# Designing a Minibinder for a DUF1893 Domain-Containing Protein

The target is a DUF1893 domain-containing protein from Entotheonella, possibly one domain of a longer chain.

Target sequence: MNESTLTMLRDGVPIFTSYGNWLHPLFELEDYLAEHPVQPEHLVLQDKIIGKAAALLINRLEFRTVKVGILSRPGEVVLKSHGIDYTYGQIVTWQDTYRKLALNYDRLPEIRKGGHV

Starting binder sequence: DKELEKIIKKIKEEAKEIIKLLEEGKATSKEIKKKVEKMEELFEKILKEDPEKAKEVFYEILGMF

Predicted complex (target, then binder):
């Protein structure tokens, strides 16, 4: 049911949702922000998986609050170094990332097609 | 397969370059998106040839992103 990969919330209400893989949800979000003048620093970003690249982009987009499903240690370093408030469900090292993600391989292209909301 | 390993190496090189460009802060989002699209195109080739290997590569790269 809730198969989105990224959601942006205003006061707990989703105002943007993406189902893309890799960094595509953040590119879609960037386009959305360009067309809808909201202030990311006052919004909450939920992302299923944040690694280093995603964290760098999130900072570039000026988000200050992030809720993460799976956060990598390199991603955490970026969030911390830029003063971004974050919570996470799981945190993984580089080696743990391979193991845990490989065990949960249902995130492949079927995830890209799963959400139709 | 020798050709498949070459594609996997290229995907990993693209992923490392994407992170480098983001760290440097000089590349536009359009430039980064193009590299992600190229990486995705290469990934599709692996997916068609060896789906199990594609799963391994996908999760390997996902941990970087």
């Amino acid at each position: 049911m809730n198969e989105s990969t990224l959601t942006m919330l205003r006061d707990g209400v989703p105002i943007f949702t993406s189902y893309g893989n890799w960094l595509h949800p953040l590119f879609e979000l960037e386009d959305y922000l360009a067309e809808h003048p909201v202030q990311p620093e006052h919004l909450v970003l939920q992302d299923k998986i944040i690694g280093k690249a995603a964290a760098l982009l999130i900072n570039r987009l000026e988000f200050r609050t992030v809720k993460v499903g799976i956060l990598s240690r390199p991603g955490e370093v970026v969030l911390k170094s830029h003063g971004i408030d974050y919570t996470y469900g799981q945190i993984v090292t580089w080696q743990d990332t391979y193991r845990k993600l490989a065990l949960n391989y249902d995130r492949l292209p079927e995830i890209r097609k799963g959400g139709h909301v | 397969d020798k050709e498949l390993e070459k594609i996997i190496k290229k995907i990993k090189e693209e992923a490392k370059e994407i992170i480098k460009l983001l760290e440097e802060g000089k590349a536009t989002s359009k430039e980064i998106k193009k590299k992600v699209e190229k990486m995705e195109e290469l990934f599709e080739k692996i997916l068609k040839e060896d789906p199990e290997k594609a799963k391994e590569v996908f999760y390997e790269i996902l941990g970087m992103f």

Every structure and every outcome here is computed by a structure prediction model; no assay has measured any of it.

## Met39Leu, Tyr59Lys, Glu60Lys and Phe65Met

Problem: The first candidate changes Met39 in the binder's helix 2, Tyr59 and Glu60 in helix 3, and Phe65, the last residue. What happens when two aromatic residues go and two lysines arrive?

Solution: The candidate is expected to hurt, so the starting design remains the working design. Tyr59 lies against the target's Leu101, Ala102 and Tyr105, and its side chain hydrogen-bonds to the backbone of Tyr105, Asp106 and Arg107. Lys59 touches only Tyr98 and Ala102, and those hydrogen bonds vanish. Met65 keeps Trp22 but loses Leu23 and Ala53, while Leu39 still meets Trp22 and Lys60 rests on Tyr98. Losing aromatic surface may explain the drop, though the whole pose also shifts.

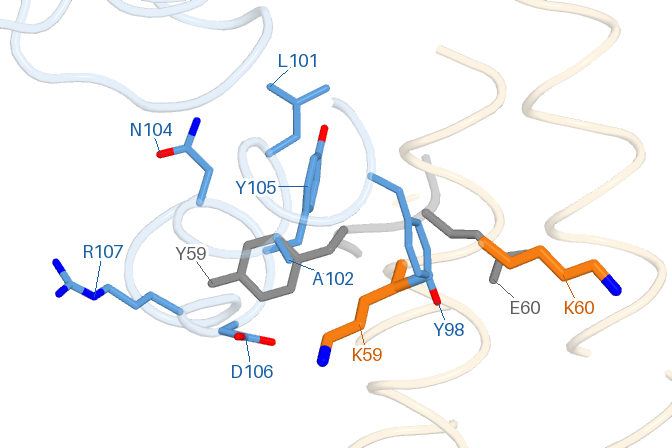
Tyr59Lys and Glu60Lys near the target's Tyr98, Leu101, Ala102 and Tyr105, with the old side chains gray, the new ones orange and the target's residues blue. Here and below, any dashes link polar atoms that lie close in one sampled model; only those that persist from model to model count as bonds in the text.

## Ser29Ile and Gly63Leu

Problem: Ser29 opens helix 2 and Gly63 sits near the end of helix 3. Both changes put a larger, greasier side chain on the binder. Does the target have a use for it?

Solution: This pair is expected to help, and both changes enter the working design. Ser29 makes one hydrogen bond to the target's Glu30. Ile29 gives that up and lies against Phe27, Glu30, Leu57 and Arg60. Gly63 has almost no contact, whereas Leu63 reaches Trp94 and Thr97. The added nonpolar contact probably outweighs the loss of Tyr59's hydrogen bonds to the backbone of Tyr105 and Asp106. Which change matters more is not separated.

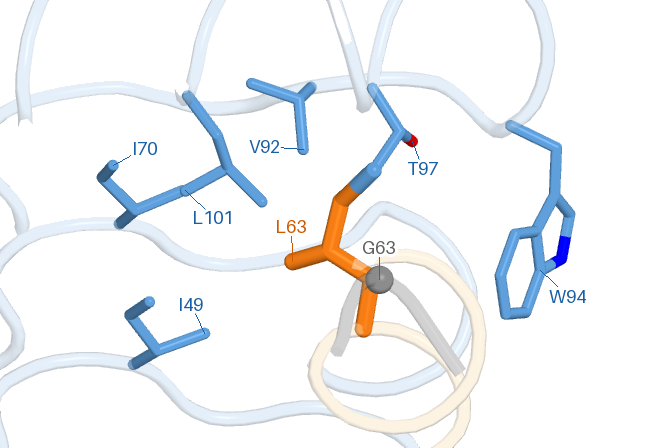
Gly63Leu near the target's Trp94, Thr97 and Leu101.

## Lys33Ser and Phe43Thr

Problem: Both positions lie on helix 2, and both side chains shrink. How much does size count here?

Solution: The candidate is expected to hurt, and neither change is kept. Lys33 touches the target's Phe27, and so does Ser33. Phe43 spans Trp22 and Ile111, but Thr43 reaches only Trp22. Elsewhere, Phe58 loses Asn21, while the backbone of Leu63 gains a hydrogen bond to Ser72. Threonine is smaller and more polar than phenylalanine, which may be part of the cost.

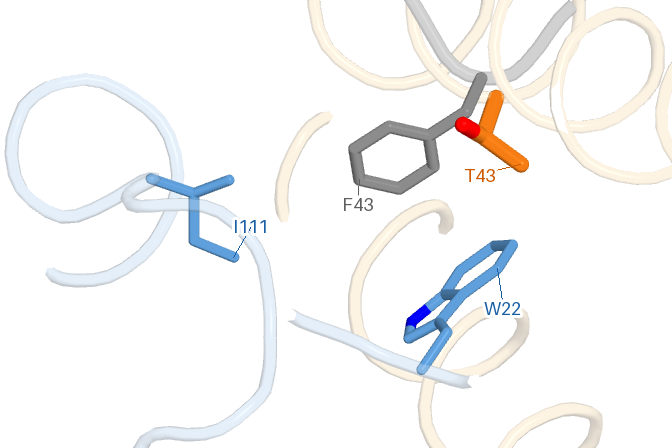
Phe43Thr near the target's Trp22 and Ile111.

## Tyr59Lys, Leu63Arg, Met64Leu and Phe65Met

Problem: Now the last turn of helix 3 and the chain's end are rebuilt together. Can this stretch tolerate two positive charges and a new tail?

Solution: The candidate is expected to make no real difference, and the working design stays as it is. Lys59 keeps the target's Tyr98 but drops Leu101, and Arg63 keeps Trp94 but drops Thr97. Met64 loses its backbone pairing with Lys52 and Ala53 on becoming Leu64, yet the backbone of Met65 now pairs with those same two residues. The side chain of Met65 keeps Trp22 and Ala53 but leaves Leu23. Meanwhile the binder's Lys30 gains salt bridges to Glu30 and Asp31, and these opposite-charge contacts may offset the losses.

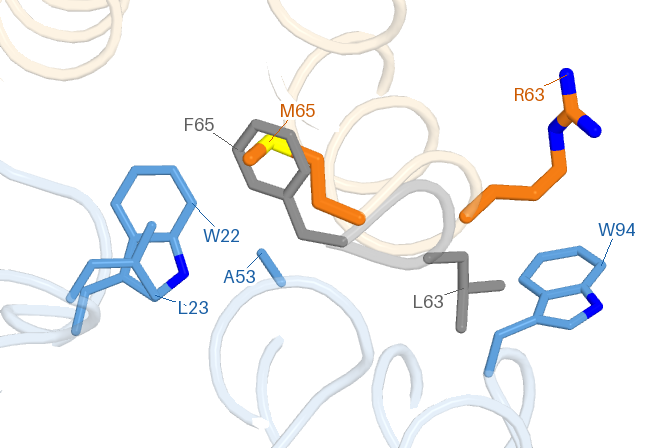
Leu63Arg and Phe65Met near the target's Trp22, Leu23, Ala53 and Trp94, with the old binder laid onto the new pose.

## Glu23Thr and Lys33Met

Problem: Glu23 is near the end of helix 1, and Lys33 is on helix 2. Each change removes a charge. Is either charge needed?

Solution: The pair is expected to hurt and is set aside. Glu23 forms a salt bridge with the target's Lys52, while Thr23 has only slight contact with Lys52 and Leu56. Met33 still lies on Phe27, just as Lys33 does. The lost charge pair is a likely contributor, even though Lys30 gains a salt bridge to Asp31 and the side chain of Tyr59 regains a hydrogen bond to the backbone of Tyr105.

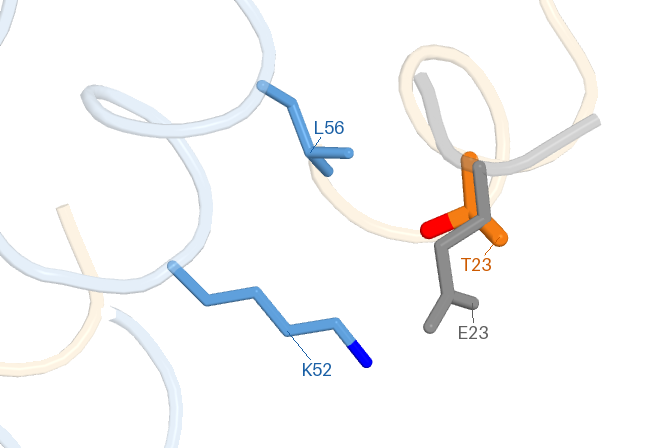
Glu23Thr near the target's Lys52 and Leu56.

## Leu22Arg and Tyr59Phe

Problem: Leu22 is in helix 1 and Tyr59 in helix 3. One change brings in a charge; the other removes only a hydroxyl group. What does the target make of them together?

Solution: The candidate is expected to hurt badly, and the working design stands. Leu22 sits among the target's Ala53, Leu56 and Leu57, and Tyr59 touches Tyr98 and Leu101. With the changes, the model can no longer place the binder reliably, so no new contacts can be read. Putting a charged arginine into a nonpolar site is a plausible cause, but the two changes are not tested apart.

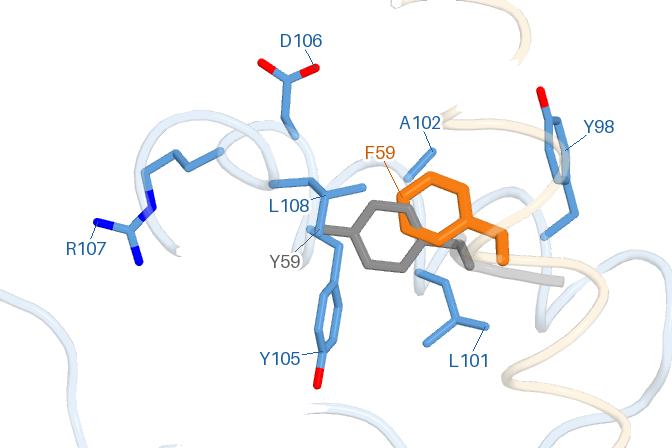
Tyr59Phe near the target's Tyr98, Leu101, Ala102 and Tyr105.

## Leu22Asp and Lys33Ile

Problem: Leu22 changes again, this time to a negative residue, alongside an isoleucine at position 33. Does the sign of the charge matter?

Solution: This candidate, too, is expected to hurt badly, and nothing is carried forward. Leu22's nonpolar neighbors, Ala53, Leu56 and Leu57, offer aspartate no obvious partner. Lys33 previously touches Phe27. The predicted placement is again unreliable, so the fate of either new side chain is unknown.

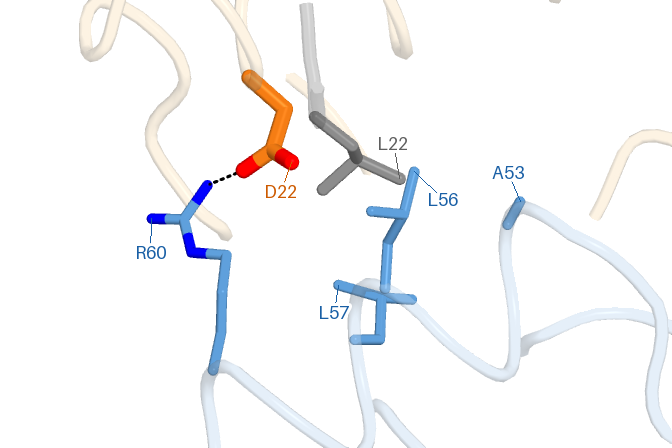
Leu22Asp near the target's Ala53, Leu56, Leu57 and Arg60.

## Leu63Arg and Met64Ile

Problem: Arg63 returns near the end of helix 3, now beside Ile64 and with Tyr59 and Phe65 left alone. Is this smaller set of changes easier to accept?

Solution: It is expected to hurt, so the working design keeps Leu63 and Met64. Arg63 holds on to the target's Trp94 but not Thr97. Ile64 loses the backbone pairing with Lys52 and Ala53, which Phe65's backbone takes over. Phe43 also leaves Trp22, Glu56 leaves Tyr98 and Phe58 leaves Asn21. These scattered losses may tip the balance.

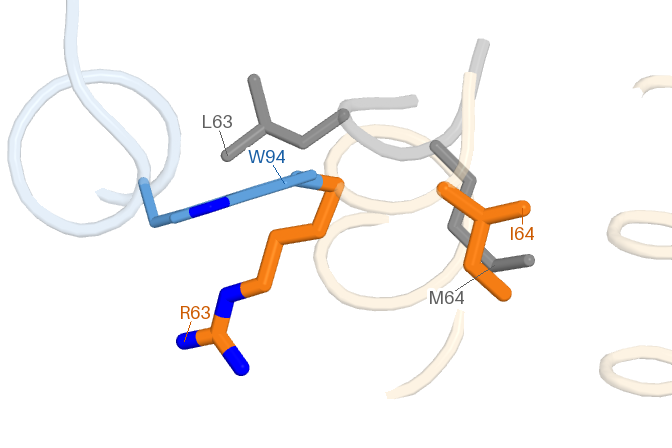
Leu63Arg and Met64Ile near the target's Trp94, with the old binder laid onto the new pose.

## Glu23Lys and Phe65Met

Problem: At position 23 the charge flips from negative to positive, and the tail loses its aromatic ring. What does the target's surface say to that?

Solution: The candidate is expected to hurt badly, and both changes are dropped. Glu23 has a salt bridge to the target's Lys52; Lys23 instead brings a like charge close to it, though it also touches Leu56. Met65 keeps Leu23 and Ala53 but loses Trp22, along with the backbone pairing to Gly51. Repulsion between the two lysines is a reasonable suspect, with the tail's share unresolved.

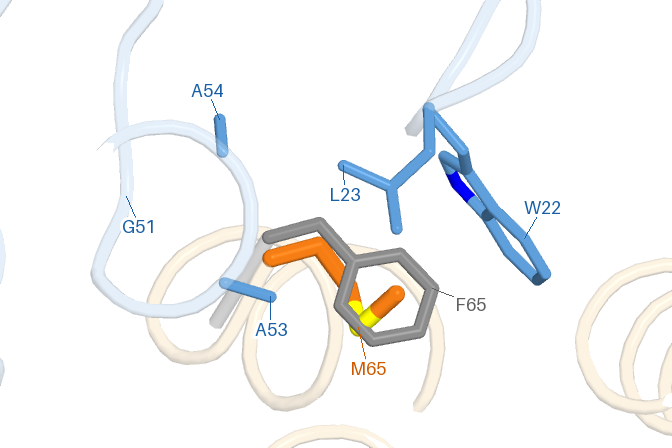
Phe65Met near the target's Trp22, Leu23, Gly51 and Ala53.

## Tyr59Lys and Phe65Met

Problem: These two changes have appeared together before, with others alongside. How do they fare as a pair?

Solution: The pair is expected to hurt, and it is not adopted. Lys59 keeps the target's Tyr98 but loses Leu101. Met65 still touches Trp22, Leu23 and Ala53, but its backbone pairs only with Ala54, no longer with Gly51. Glu23 loses its packing against Lys52, Glu56 leaves Tyr98 and Phe58 leaves Asn21, while Leu47 gains Leu108. Reduced aromatic contact may contribute.

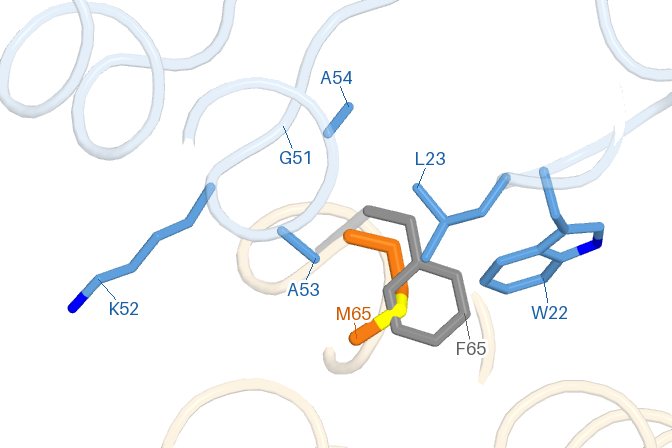
Phe65Met near the target's Trp22, Leu23, Gly51 and Ala53.

## Leu22Tyr, Phe58Leu, Tyr59Lys and Phe65Asp

Problem: One change in helix 1, two in helix 3 and one at the tail touch much of the interface at once. Can the binder still hold its place?

Solution: The candidate is expected to hurt badly; the working design is untouched. Before the changes, Leu22 meets the target's Ala53, Leu56 and Leu57; Phe58 meets Asn21, Trp22 and Pro109; Tyr59 meets Tyr98 and Leu101; and Phe65 meets Trp22, Leu23 and Ala53. Afterward no placement is reliable. A charged Asp65 suits those nonpolar neighbors poorly, but blame cannot be divided among four changes.

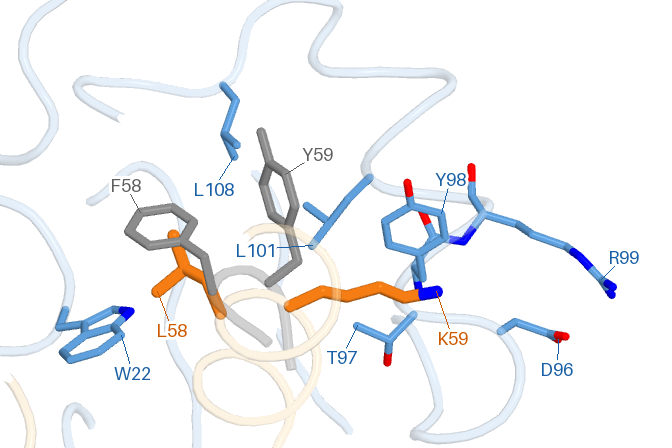
Phe58Leu and Tyr59Lys near the target's Trp22, Tyr98, Leu101 and Leu108, with the variant laid onto the earlier design's pose.

## Leu47Lys and Leu62Met

Problem: Leu47 is near the end of helix 2, and Leu62 is in helix 3. One change adds a charge, while the other swaps one nonpolar side chain for another. Does either register?

Solution: The pair is expected to help, and both changes join the working design. The contacts do not explain why. Position 47 has no steady contact with the target before or after, and Met62 keeps Ile49 while losing Trp22.

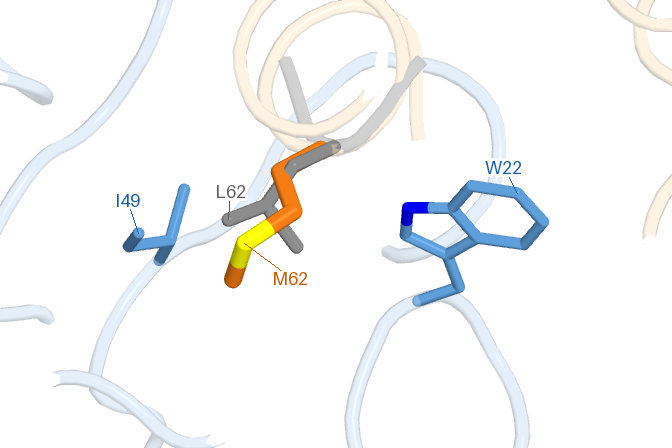
Leu62Met near the target's Trp22 and Ile49.

## Glu23Leu, Glu40Leu, Tyr59Phe and Met62Phe

Problem: Four changes across all three helices make the binder greasier. Is more nonpolar surface always welcome?

Solution: The candidate is expected to hurt badly, and the working design keeps all four original residues. Leu23 touches the target's Leu56 but loses the salt bridge to Lys52. Leu40 touches Trp22 and His116 but loses Glu40's hydrogen bond to His24. Phe59 trades Ala102 for Leu108, and Phe62 adds Trp22 and Leu101 to Ile49. The new contacts apparently do not repay the lost polar ones.

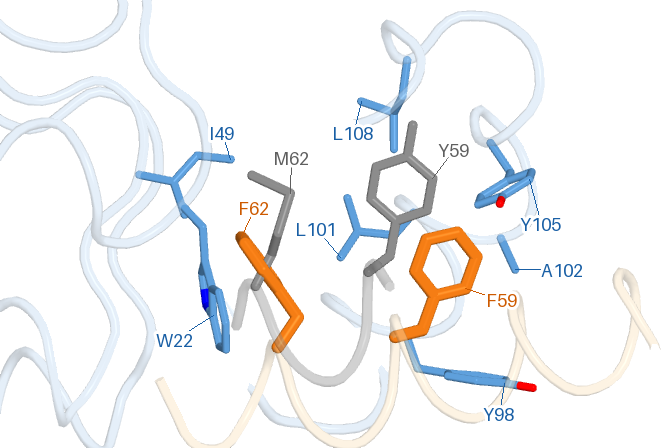
Tyr59Phe and Met62Phe near the target's Trp22, Ile49, Leu101 and Tyr105.

## Leu22Arg, Glu40Ala, Lys55Phe and Phe58Tyr

Problem: Arg22 comes back, now with Ala40 in helix 2 and two aromatic residues in helix 3. Can the new rings compensate?

Solution: They are not expected to: the candidate should hurt badly, and it goes no further. Leu22's nonpolar contacts and Glu40's hydrogen bond to the target's His24 are both at stake. Phe58 starts out against Asn21, Trp22, Pro109 and Ile111, while Lys55 only grazes Asp106. The model loses a reliable placement, and the charge at position 22 again offers a plausible, unisolated reason.

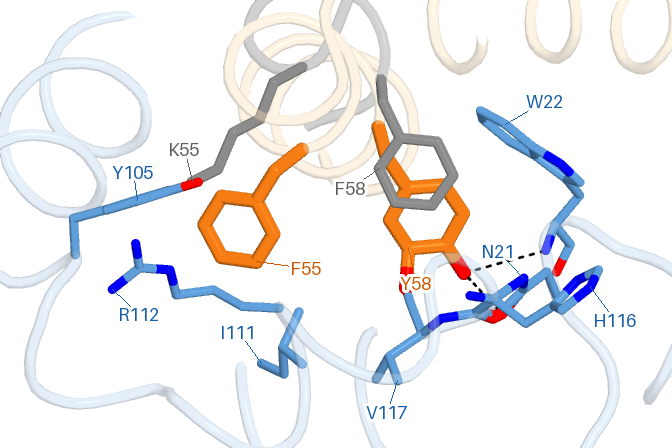
Lys55Phe and Phe58Tyr near the target's Asn21, Trp22, Tyr105 and Ile111.

## Phe43Leu, Glu44Met, Tyr59Lys and Leu63Arg

Problem: Two neighbors in helix 2 become nonpolar and uncharged, while helix 3 gains two positive charges. Does the combination work?

Solution: It is expected to help, and all four changes enter the working design. Surprisingly, direct contacts shrink. Phe43 touches the target's Trp22 and Ile111, but Leu43 touches nothing steadily; Lys59 likewise gives up Tyr98, Leu101, Ala102 and Tyr105. Met44 has no steady contact, and Arg63 swaps Thr97 for Trp94. As the pose shifts, the backbones of Leu21 and Lys26 gain hydrogen bonds to Arg60, and Lys30 gains a salt bridge to Glu30. These polar gains may be what helps.

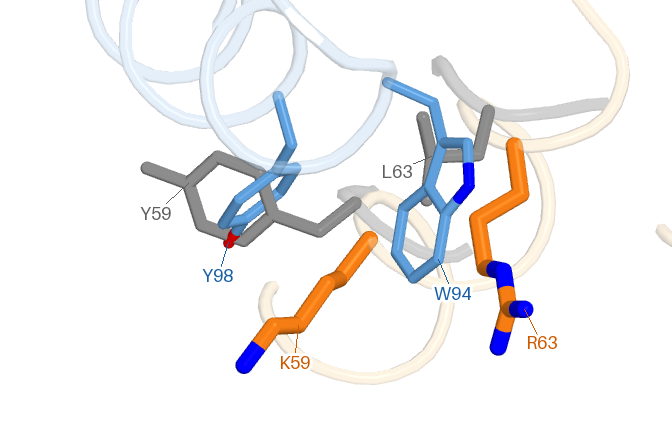
Tyr59Lys and Leu63Arg near the target's Trp94 and Tyr98, with the old binder laid onto the new pose.

## Lys26Tyr, Ala27Ser, Lys33Arg and Lys59His

Problem: Two changes fall in the loop between helices 1 and 2, one in helix 2 and one in helix 3. Is there more to gain from polar contacts?

Solution: The candidate is expected to leave things about level, so the working design is retained. Arg33 keeps the target's Phe27 and adds a salt bridge to Asp31, and His59 gains a hydrogen bond to Asp96. However, Tyr26 loses the backbone hydrogen bond to Arg60, which Ser27 preserves. Ile29 also leaves Arg60, and Ile32 leaves Phe27. Gains and losses may simply cancel.

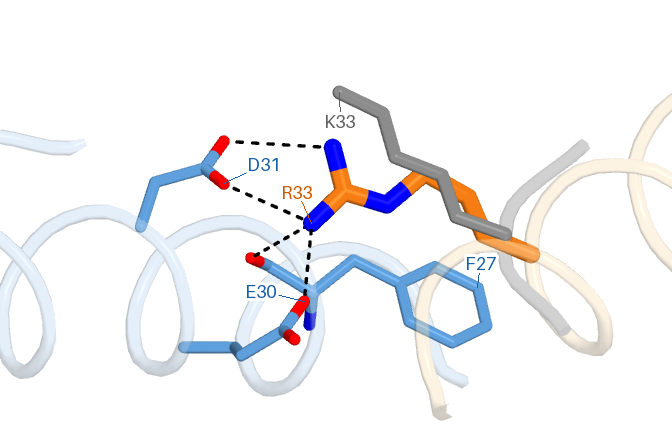
Lys33Arg near the target's Phe27, Glu30 and Asp31.

## The best design

The best design is the working design carrying Ser29Ile, Phe43Leu, Glu44Met, Leu47Lys, Tyr59Lys, Leu62Met and Gly63Arg. It is expected to be a large improvement on the start.

Final binder sequence: DKELEKIIKKIKEEAKEIIKLLEEGKATIKEIKKKVEKMEELLMKIKKEDPEKAKEVFKEIMRMF

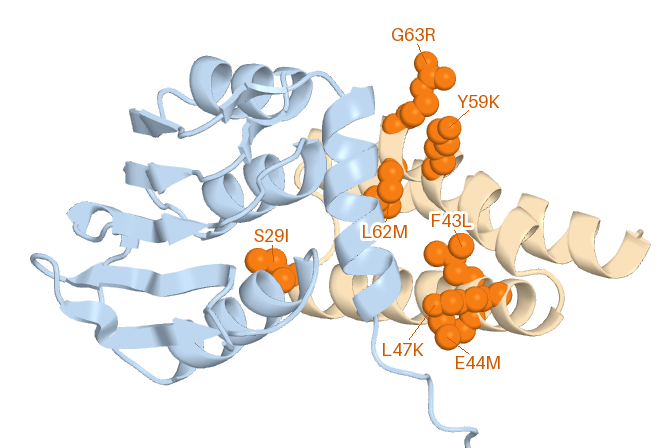
The whole final complex, with the target pale blue, the binder pale orange and the side chains that differ from the start shown as orange spheres.

## What this target wants from a binder

The predictions favor a nonpolar residue at position 22, facing the target's Ala53, Leu56 and Leu57. Leucine is the safe choice: every candidate replacing it, with arginine, aspartate or tyrosine, fares far worse, though always alongside other changes. Ile29, Ile32 and Val36 extend the nonpolar contact around Phe27, and Met39 adds to it at Trp22.

Position 23 favors a negative charge opposite Lys52. Threonine, lysine and leucine all come with losses, so avoid a positive charge there above all. Glu40 suits His24, and Lys30 can pair with Glu30 and Asp31. In the loop, the backbones of residues 26 and 27 can hydrogen-bond to Arg60.

At the tail, phenylalanine is favored against Trp22, Leu23 and Ala53. Methionine never brings a predicted gain, and aspartate appears only in a failed combination. Position 33 is more forgiving, since side chains of several kinds still touch Phe27.

Positions 59 and 63 depend on context: lysine and arginine there appear in candidates expected to hurt, to change little and to help. Judge them with the whole pose, and do not assume that more nonpolar surface is better.